# Fitting a minibinder to the helical face of a RelE/ParE toxin

A tyrosine stands out on the helical face of this target, its broad ring set among glutamates, asparagines and a patch of aliphatic side chains. The target is a RelE/ParE family toxin from a type II toxin-antitoxin system of Bacteroidales. All structures and outcomes here are computed by a model, and none has been measured in the laboratory.

Target sequence: MKVFIDKDVHASIEDFYDIALSIHRALDEQTVINKVNRLYEAMEALGHYARIYPLARLKKEWIEKEYREFICEDFHFAYQIYTLPDGQEIVRIHDACHSLIYHE

Starting minibinder, 94 residues: SAAGRVAYALYMYGFRRLVGSPASIDLEPLLSRVRGVDPGALRRAAREALREAERVVDAYLESGERDPSKLRAATRELDEIAQKFLREVSELEQ

Folding the sequences together gives this model.
Amino acid sequence: MKVFIDKDVHASIEDFYDIALSIHRALDEQTVINKVNRLYEAMEALGHYARIYPLARLKKEWIEKEYREFICEDFHFAYQIYTLPDGQEIVRIHDACHSLIYHE
Amino acid sequence: SAAGRVAYALYMYGFRRLVGSPASIDLEPLLSRVRGVDPGALRRAAREALREAERVVDAYLESGERDPSKLRAATRELDEIAQKFLREVSELEQ
């Protein structure tokens, strides 16, 4: 399936790691770049595995919207599968939240 | 590290442009903190890395393709540019 990523997902990832680098002296820049690259690899791979992950069970907004949830590199991603008018199925990733700030 | 912060700034500038976020870059405050390296050579390496990053971004945007596999490939090219810059700085240190 083709995967689409909402802009809020990109913003969540970059905002988290910008803050993390500003406050954690032990965290280095190359480690963050490696983690970001792995996150995008996992999101791209989601097009092959979109049906294996369950509906969200913890975050109220995601439960109410009936999003599916997967986890990679301590990020939780909210997504869903949609059928286009031509019958093509796509994946849309709507939101992302790091485990450290996930529990609201 | 000081050179690591320059590499990260180069990566994130390119990344923000790829995803349509506001992006600007001023490397001089970061470059001035890199010690033990010829300042002219350092700035030439940084300028070349920035030009390479701009080429990656422009190619991605011009393609019109926005799927995650294309975005992932572009971010890996940005990482390769950042790593190349770090290696060049390491070779200049002495």
């Amino acid at each position: 399936m083709k995967v689409f990523i909402d802009k809020d997902v990109h913003a969540s990832i970059e905002d988290f790691y910008d803050i993390a680098l500003s406050i954690h002296r032990a965290l280095d820049e190359q480690t963050v770049i490696n983690k970001v690259n792995r996150l995008y690899e996992a999101m791209e791979a989601l097009g092959h595995y979109a049906r294996i992950y369950p509906l969200a069970r913890l975050k109220k907004e995601w439960i109410e919207k009936e999003y599916r949830e997967f986890i990679c590199e301590d990020f939780h991603f909210a997504y869903q599968i949609y059928t286009l008018p031509d019958g093509q199925e796509i994946v849309r990733i709507h939101d992302a939240c790091h485990s450290l700030i996930y529990h609201e | 590290s000081a050179a690591g912060r320059v590499a990260y700034a180069l990566y994130m500038y390119g990344f923000r442009r790829l995803v349509g976020s506001p992006a600007s870059i001023d490397l001089e405050p970061l470059l001035s903190r890199v010690r033990g390296v010829d300042p002219g050579a350092l700035r030439r390496a940084a300028r070349e890395a920035l030009r390479e990053a701009e080429r990656v971004v422009d190619a991605y945007l011009e393609s019109g393709e926005r799927d995650p596999s294309k975005l992932r490939a572009a971010t890996r090219e940005l990482d390769e540019i950042a790593q190349k810059f770090l290696r060049e700085v390491s070779e200049l240190e002495q």

The binder meets the toxin mainly through helices 1 and 4. Each variant is compared with its parent, the best design up to that point.

## The middle of helix 4

Problem: What does R72K, an exchange of one positive side chain for another, do in helix 4?

Solution: The variant is far less likely to bind, by the model, and is set aside. Binder R72 lies against target E41 and forms a salt bridge with target E44. With lysine, the model cannot place the binder reliably, so there are no new contacts to explain the drop. Keeping the charge is evidently not enough.

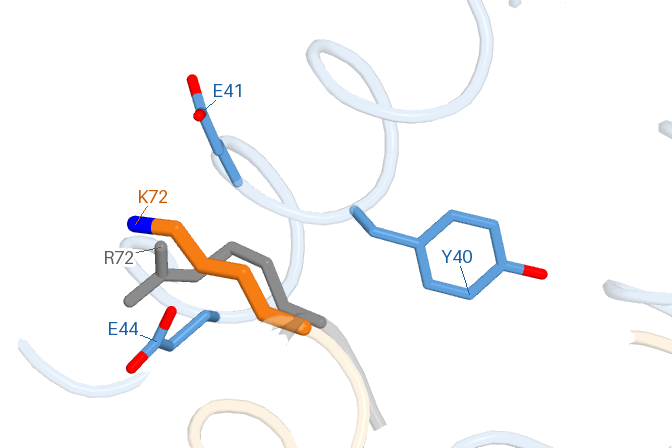
R72K beside target Y40, E41 and E44, with the old side chain gray, the new one orange and target residues blue. These views use one predicted model apiece and draw its polar contacts as dashes; only those that persist from model to model count as bonds in the text.

Problem: How does T75L, one turn along the helix, compare?

Solution: The modelled interface improves greatly, and this variant becomes the parent. Threonine's hydrogen bond to target N37 gives way to leucine resting on target Y40, while binder R72 gains packing against target E44. Covering the aromatic ring with a larger nonpolar group is probably worth more than the polar contact.

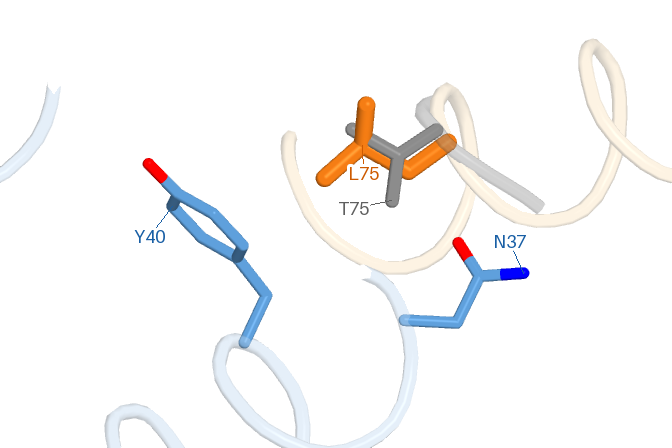
T75L with target N37 and Y40.

## Helix 1 and the edges of the site

Problem: What happens when F15V puts a small branched side chain in helix 1?

Solution: Predicted affinity is lower, so F15 stays. The phenylalanine spans target E14, V36 and Y40, whereas valine reaches only Y40. Binder R5 gains packing on target E29, but binder Y8, R16 and S21 lose interactions with target I33, D18 and E14, respectively. The ring may help seat the whole helix.

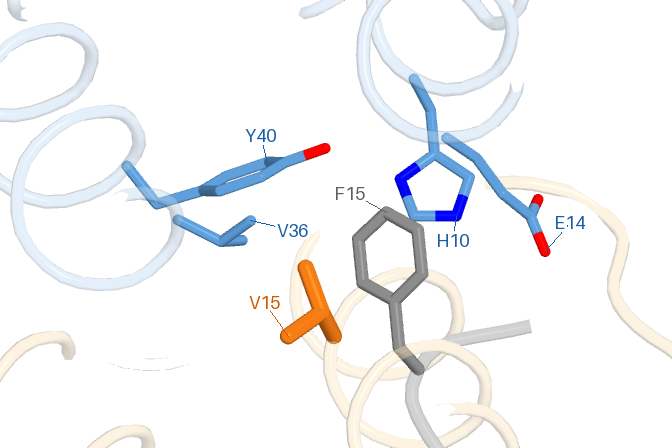
F15V among target H10, E14, V36 and Y40.

Problem: What is the effect of L86Q, toward the far end of helix 4?

Solution: The calculation favors it, and it is carried forward. Leucine only grazes target Q30, while glutamine forms a hydrogen bond with it. An amide seems the better partner for this polar edge.

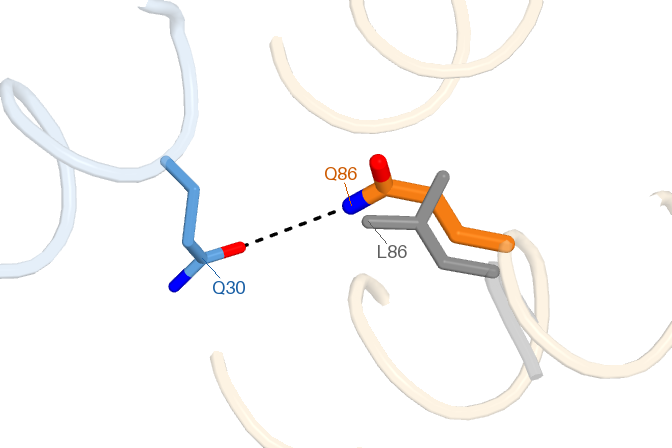
L86Q next to target Q30.

Problem: Does S1R, at the binder's amino terminus, make a difference?

Solution: Predicted affinity is essentially unchanged, and the parent keeps serine. A glancing contact with target E29 is exchanged for an equally faint one with target R25. Neither side chain appears engaged enough to matter.

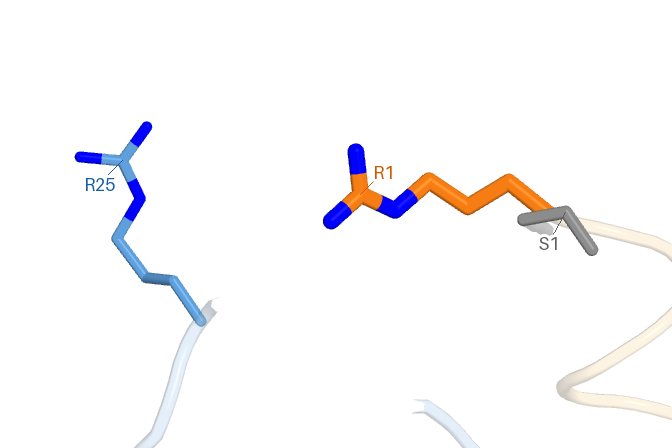
S1R near target R25.

Problem: How does helix 1 respond to M12I?

Solution: This variant is inferior by the score and is dropped. Methionine lies against target E14, but isoleucine only brushes target E14 and D18. Both are nonpolar, so the difference plausibly comes from methionine's reach and flexibility.

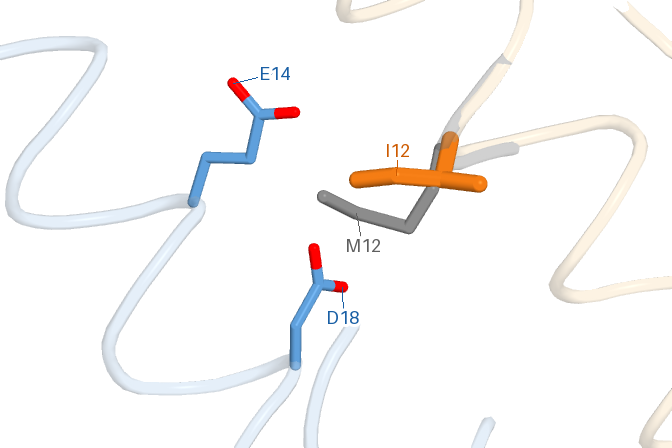
M12I with target E14 and D18.

Problem: What follows when Y11R replaces a helix 1 ring with a charged chain?

Solution: The calculation strongly disfavors it, and Y11 remains. The tyrosine covers target I33 and V36 and hydrogen-bonds to target N37. The arginine variant yields no trustworthy arrangement of the complex, perhaps because a flexible, charged group suits that nonpolar patch poorly.

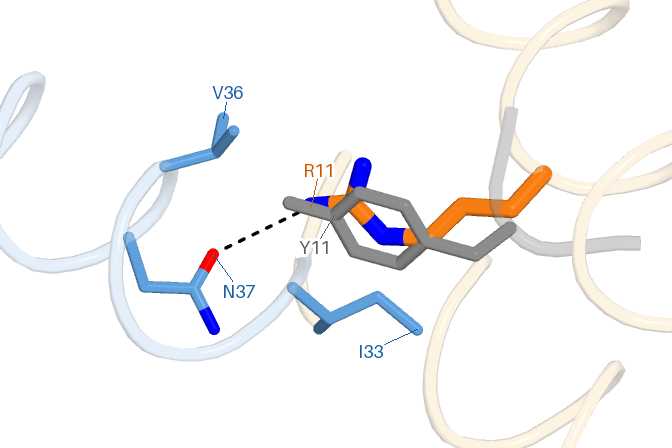
Y11R facing target I33, V36 and N37.

Problem: And what of Y11W, which offers a larger aromatic group?

Solution: The modelled interface deteriorates, leaving the parent in place. Tryptophan still covers target I33 and V36 but lacks the hydrogen bond to target N37. The loss is milder than with arginine, suggesting that ring packing supplies part of tyrosine's value and its hydroxyl or exact shape adds more.

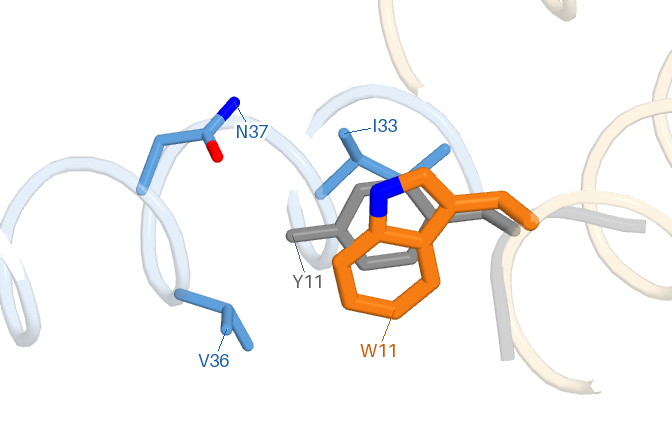
Y11W facing target I33, V36 and N37.

Problem: How does V19R fare at the end of helix 1?

Solution: By the model, binding becomes much less likely, so valine is retained. V19 sits against target H10, while the arginine variant has no dependable docked structure. A long, charged chain may be hard to accommodate here, though no new contacts are available to confirm it.

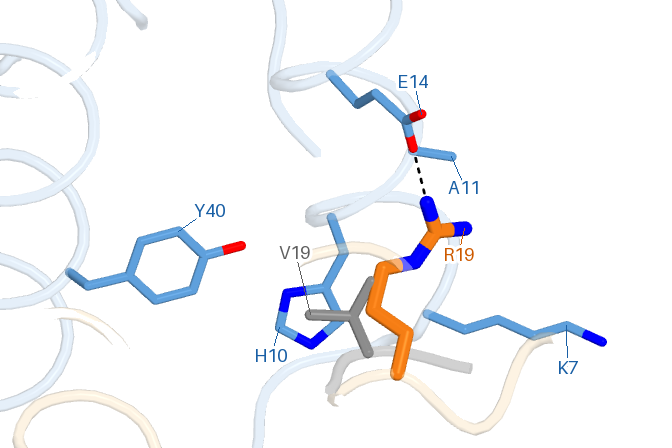
V19R among target K7, H10, A11, E14 and Y40.

## Helix 4 opposite the target's amides

Problem: What does removing a negative charge with D79S do?

Solution: The variant is about level with the parent by the score and is not adopted. Aspartate hydrogen-bonds to target Q30 and N37 and leans on target I33. Serine keeps only the bond to N37, which suggests that aspartate's other contacts bring little net benefit.

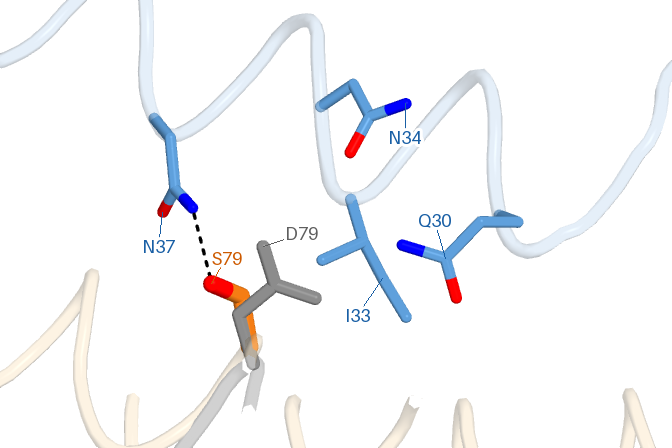
D79S with target Q30, I33, N34 and N37.

Problem: What if D79K reverses the charge instead?

Solution: Predicted affinity is higher, and K79 joins the parent. Lysine gives up aspartate's hydrogen bonds and lies along target I33 and N37, while binder R76 gains a backbone hydrogen bond to N37. Since removing the acid is neutral in D79S, the gain probably comes from something lysine adds, such as its long hydrocarbon stem.

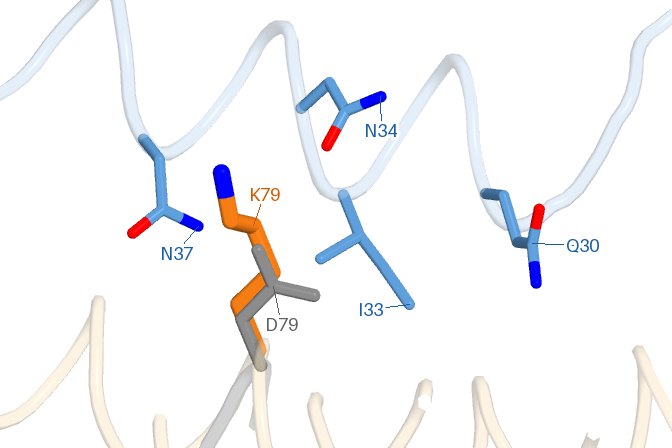
D79K with target Q30, I33, N34 and N37.

## Across both contact helices

Problem: What comes of G4A+Y8R+Q86I, which alters helices 1 and 4 together?

Solution: The modelled interface deteriorates sharply, and none of the changes is kept. Binder Y8 nestles among target L21, E29, V32 and I33 and hydrogen-bonds to target D18; arginine retains only the packing on E29. Position 4 skims target E29 either way, and I86 rests on target Q30 without glutamine's hydrogen bond. Binder M12 also loses its packing on target E14, although binder K79 gains a hydrogen bond to target N34. Losing the tyrosine is the likeliest cause, but no variant isolates it.

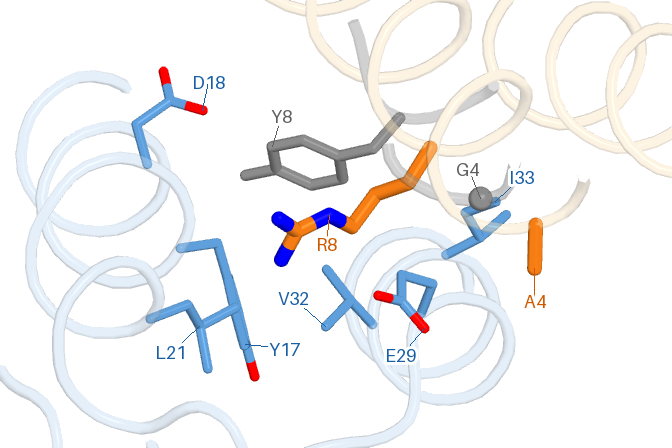
G4A+Y8R with target Y17, D18, L21, E29, V32 and I33.

Problem: How does L71V, which trims a helix 4 side chain by one carbon, turn out?

Solution: It is far inferior by the score, so L71 stays. Both side chains contact target Y40. The backbone hydrogen bond to target N37 shifts from binder R76 to L75, and binder K79 gains a hydrogen bond to target N34. These contacts do not explain so large a loss; valine's shorter reach or weaker preference for helices may contribute.

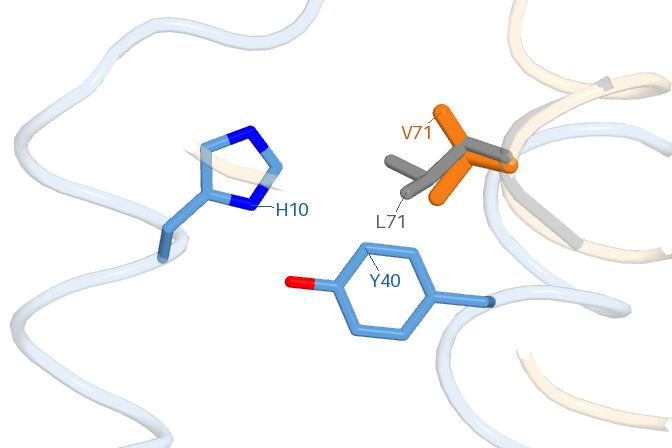
L71V beside target H10 and Y40.

Problem: What is the result of R5K+S21R+R72V, spread over helix 1, the following loop and helix 4?

Solution: This variant is more likely to bind, by the model, and becomes the parent. K5 keeps the salt bridge to target E29 but not the packing. Where S21 offers a hydrogen bond to target E14, R21 stretches over target H10, A11 and E14 and forms salt bridges with E14 and D15. V72 gives up the salt bridge to target E44, still contacts target E41 and E44, and adds target Y40.

Elsewhere, binder R76 gains packing on target E41, binder K79 hydrogen-bonds to target N34, and binder F15 loses its packing on target E14. The backbone bond to target N37 passes from binder R76 to L75. Both the loop's new charge pairs and the extra cover on Y40 could help, but their shares cannot be separated. Despite the R72K result, position 72 does not need a positive charge in this setting.

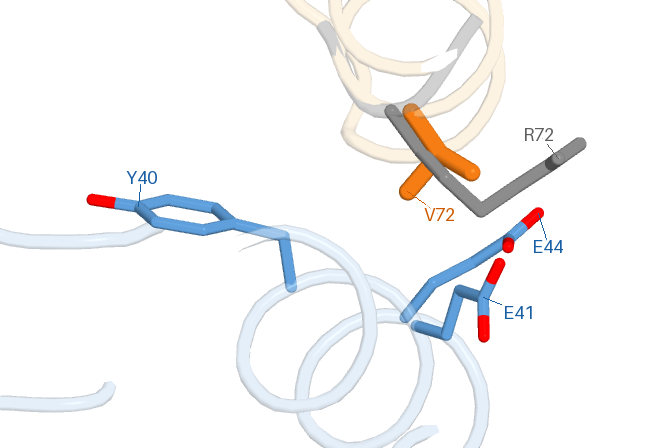
R72V with target Y40, E41 and E44.

Problem: What does R76P do within helix 4?

Solution: The change is disfavored by the calculation and is discarded. Arginine lies against target E41 and forms a salt bridge with it, whereas proline scarcely reaches target N37. Binder P68 gains packing on target I5, and binder K79 loses packing on target N37. Proline also lacks a backbone amide hydrogen and may distort the helix.

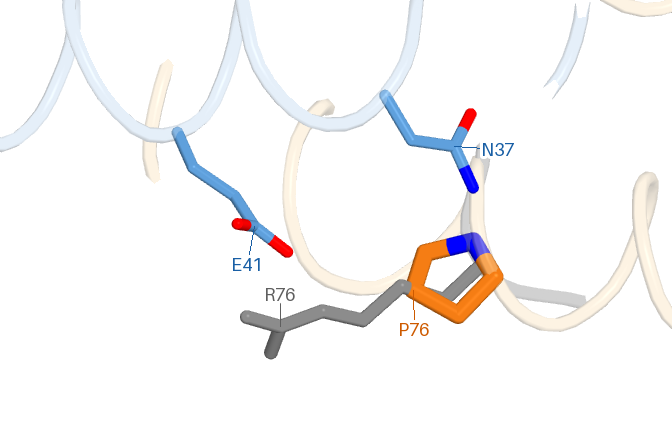
R76P near target N37 and E41.

Problem: How does R76H compare at the same position?

Solution: Predicted affinity holds steady, and the parent keeps R76. Like proline, histidine loses the interactions with target E41 and makes only slight contact with target N37. The salt bridge therefore looks dispensable, and proline's penalty more likely arises from its effect on the backbone.

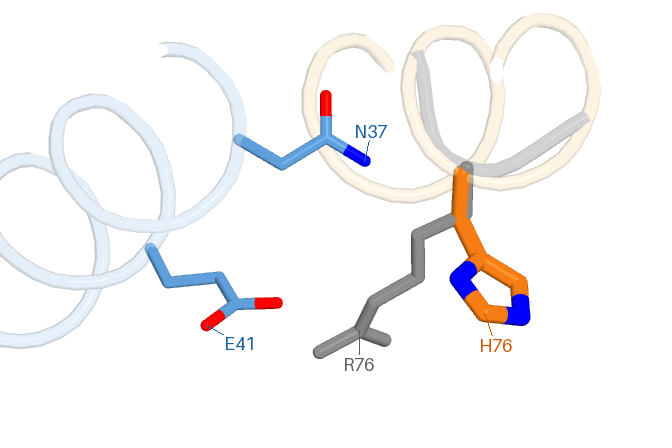
R76H near target N37 and E41.

Problem: Where does F15H+V72A+L75V leave the design?

Solution: It is less likely to bind, by the model, so the parent stands. H15 contacts and hydrogen-bonds to target E14 and Y40 but loses phenylalanine's contact with target V36. A72 keeps target Y40 and E44 while losing E41. V75 touches target N37 and Y40, and the backbone bond to N37 moves to binder R76. Binder R16, R21 and R76 lose packing on target E14, H10 and E41, respectively. The new hydrogen bonds apparently fail to offset the reduced nonpolar bulk, though no single change can be blamed.

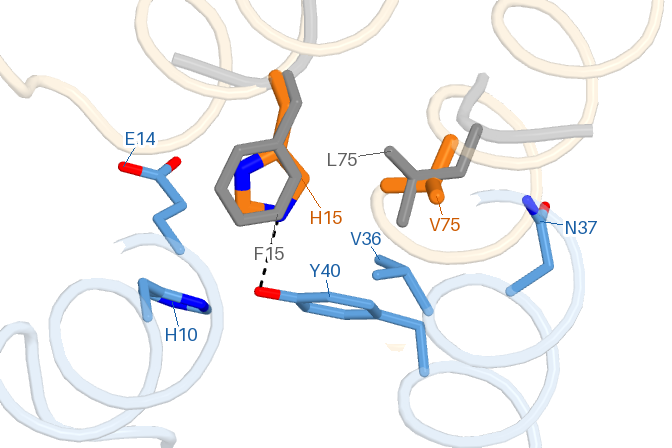
F15H+L75V among target H10, E14, V36, N37 and Y40.

Problem: How does Y11R behave in helix 1 of the present parent?

Solution: Predicted affinity is again far lower, and tyrosine is kept. The parent's Y11 still covers target I33 and V36 and bonds to target N37, while the arginine variant cannot be positioned with confidence. Gains elsewhere do not seem to relax the demands on this position.

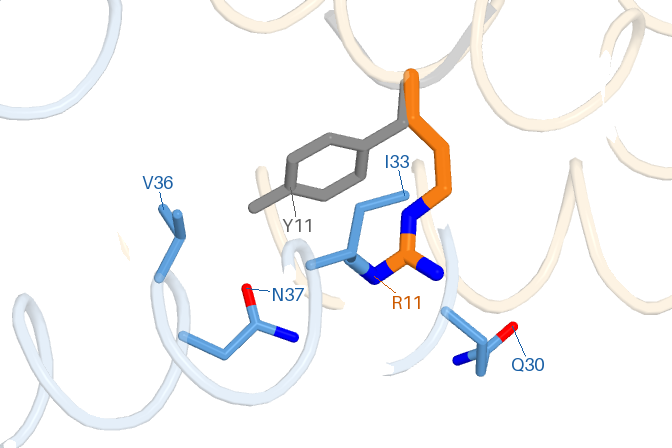
Y11R with target Q30, I33, V36 and N37.

## The whole interface

The best design overall carries R5K+S21R+R72V+T75L+D79K+L86Q. It is far superior to the starting design by the score, and its interface is predicted with confidence.

Final sequence: SAAGKVAYALYMYGFRRLVGRPASIDLEPLLSRVRGVDPGALRRAAREALREAERVVDAYLESGERDPSKLVAALRELKEIAQKFQREVSELEQ

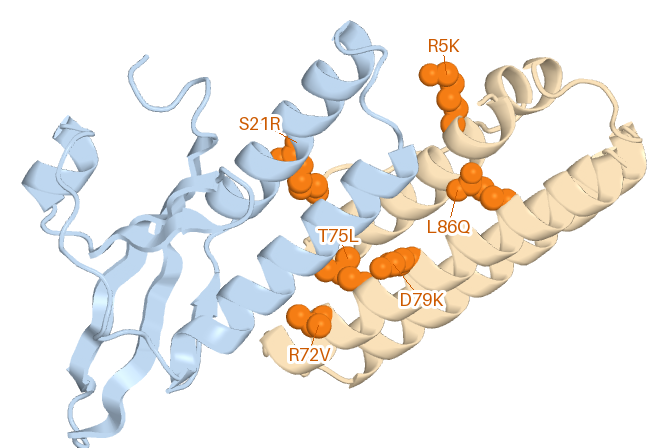
The final complex, with the target pale blue, the binder pale orange and side chains that differ from the start as orange spheres.

The predictions favor a binder that surrounds target Y40 with nonpolar side chains: phenylalanine at binder position 15 and leucines at 71 and 75, with L75 giving the largest gain from a single change. Along helix 1, they favor tyrosines at 8 and 11, whose rings cover the patch around target I33 while hydrogen-bonding to target D18 and N37. A flexible M12 and a compact V19 complete that face.

Around this core, the model prefers binder K79 lying along target I33 and N37. It also prefers glutamine to leucine at 86, although that residue's bond to target Q30 is not among the final design's main contacts. Binder K5 near target E29, R21 near target E14 and D15, and V72 beside target Y40 are favored as a set. Binder positions 1 and 76 show some tolerance.

The predictions argue against arginine at binder positions 11 and 19, and probably at 8, as well as tryptophan at 11 and proline at 76. They also caution against swaps that merely look conservative: lysine for arginine at 72, or a shorter, beta-branched side chain at 12, 15 or 71.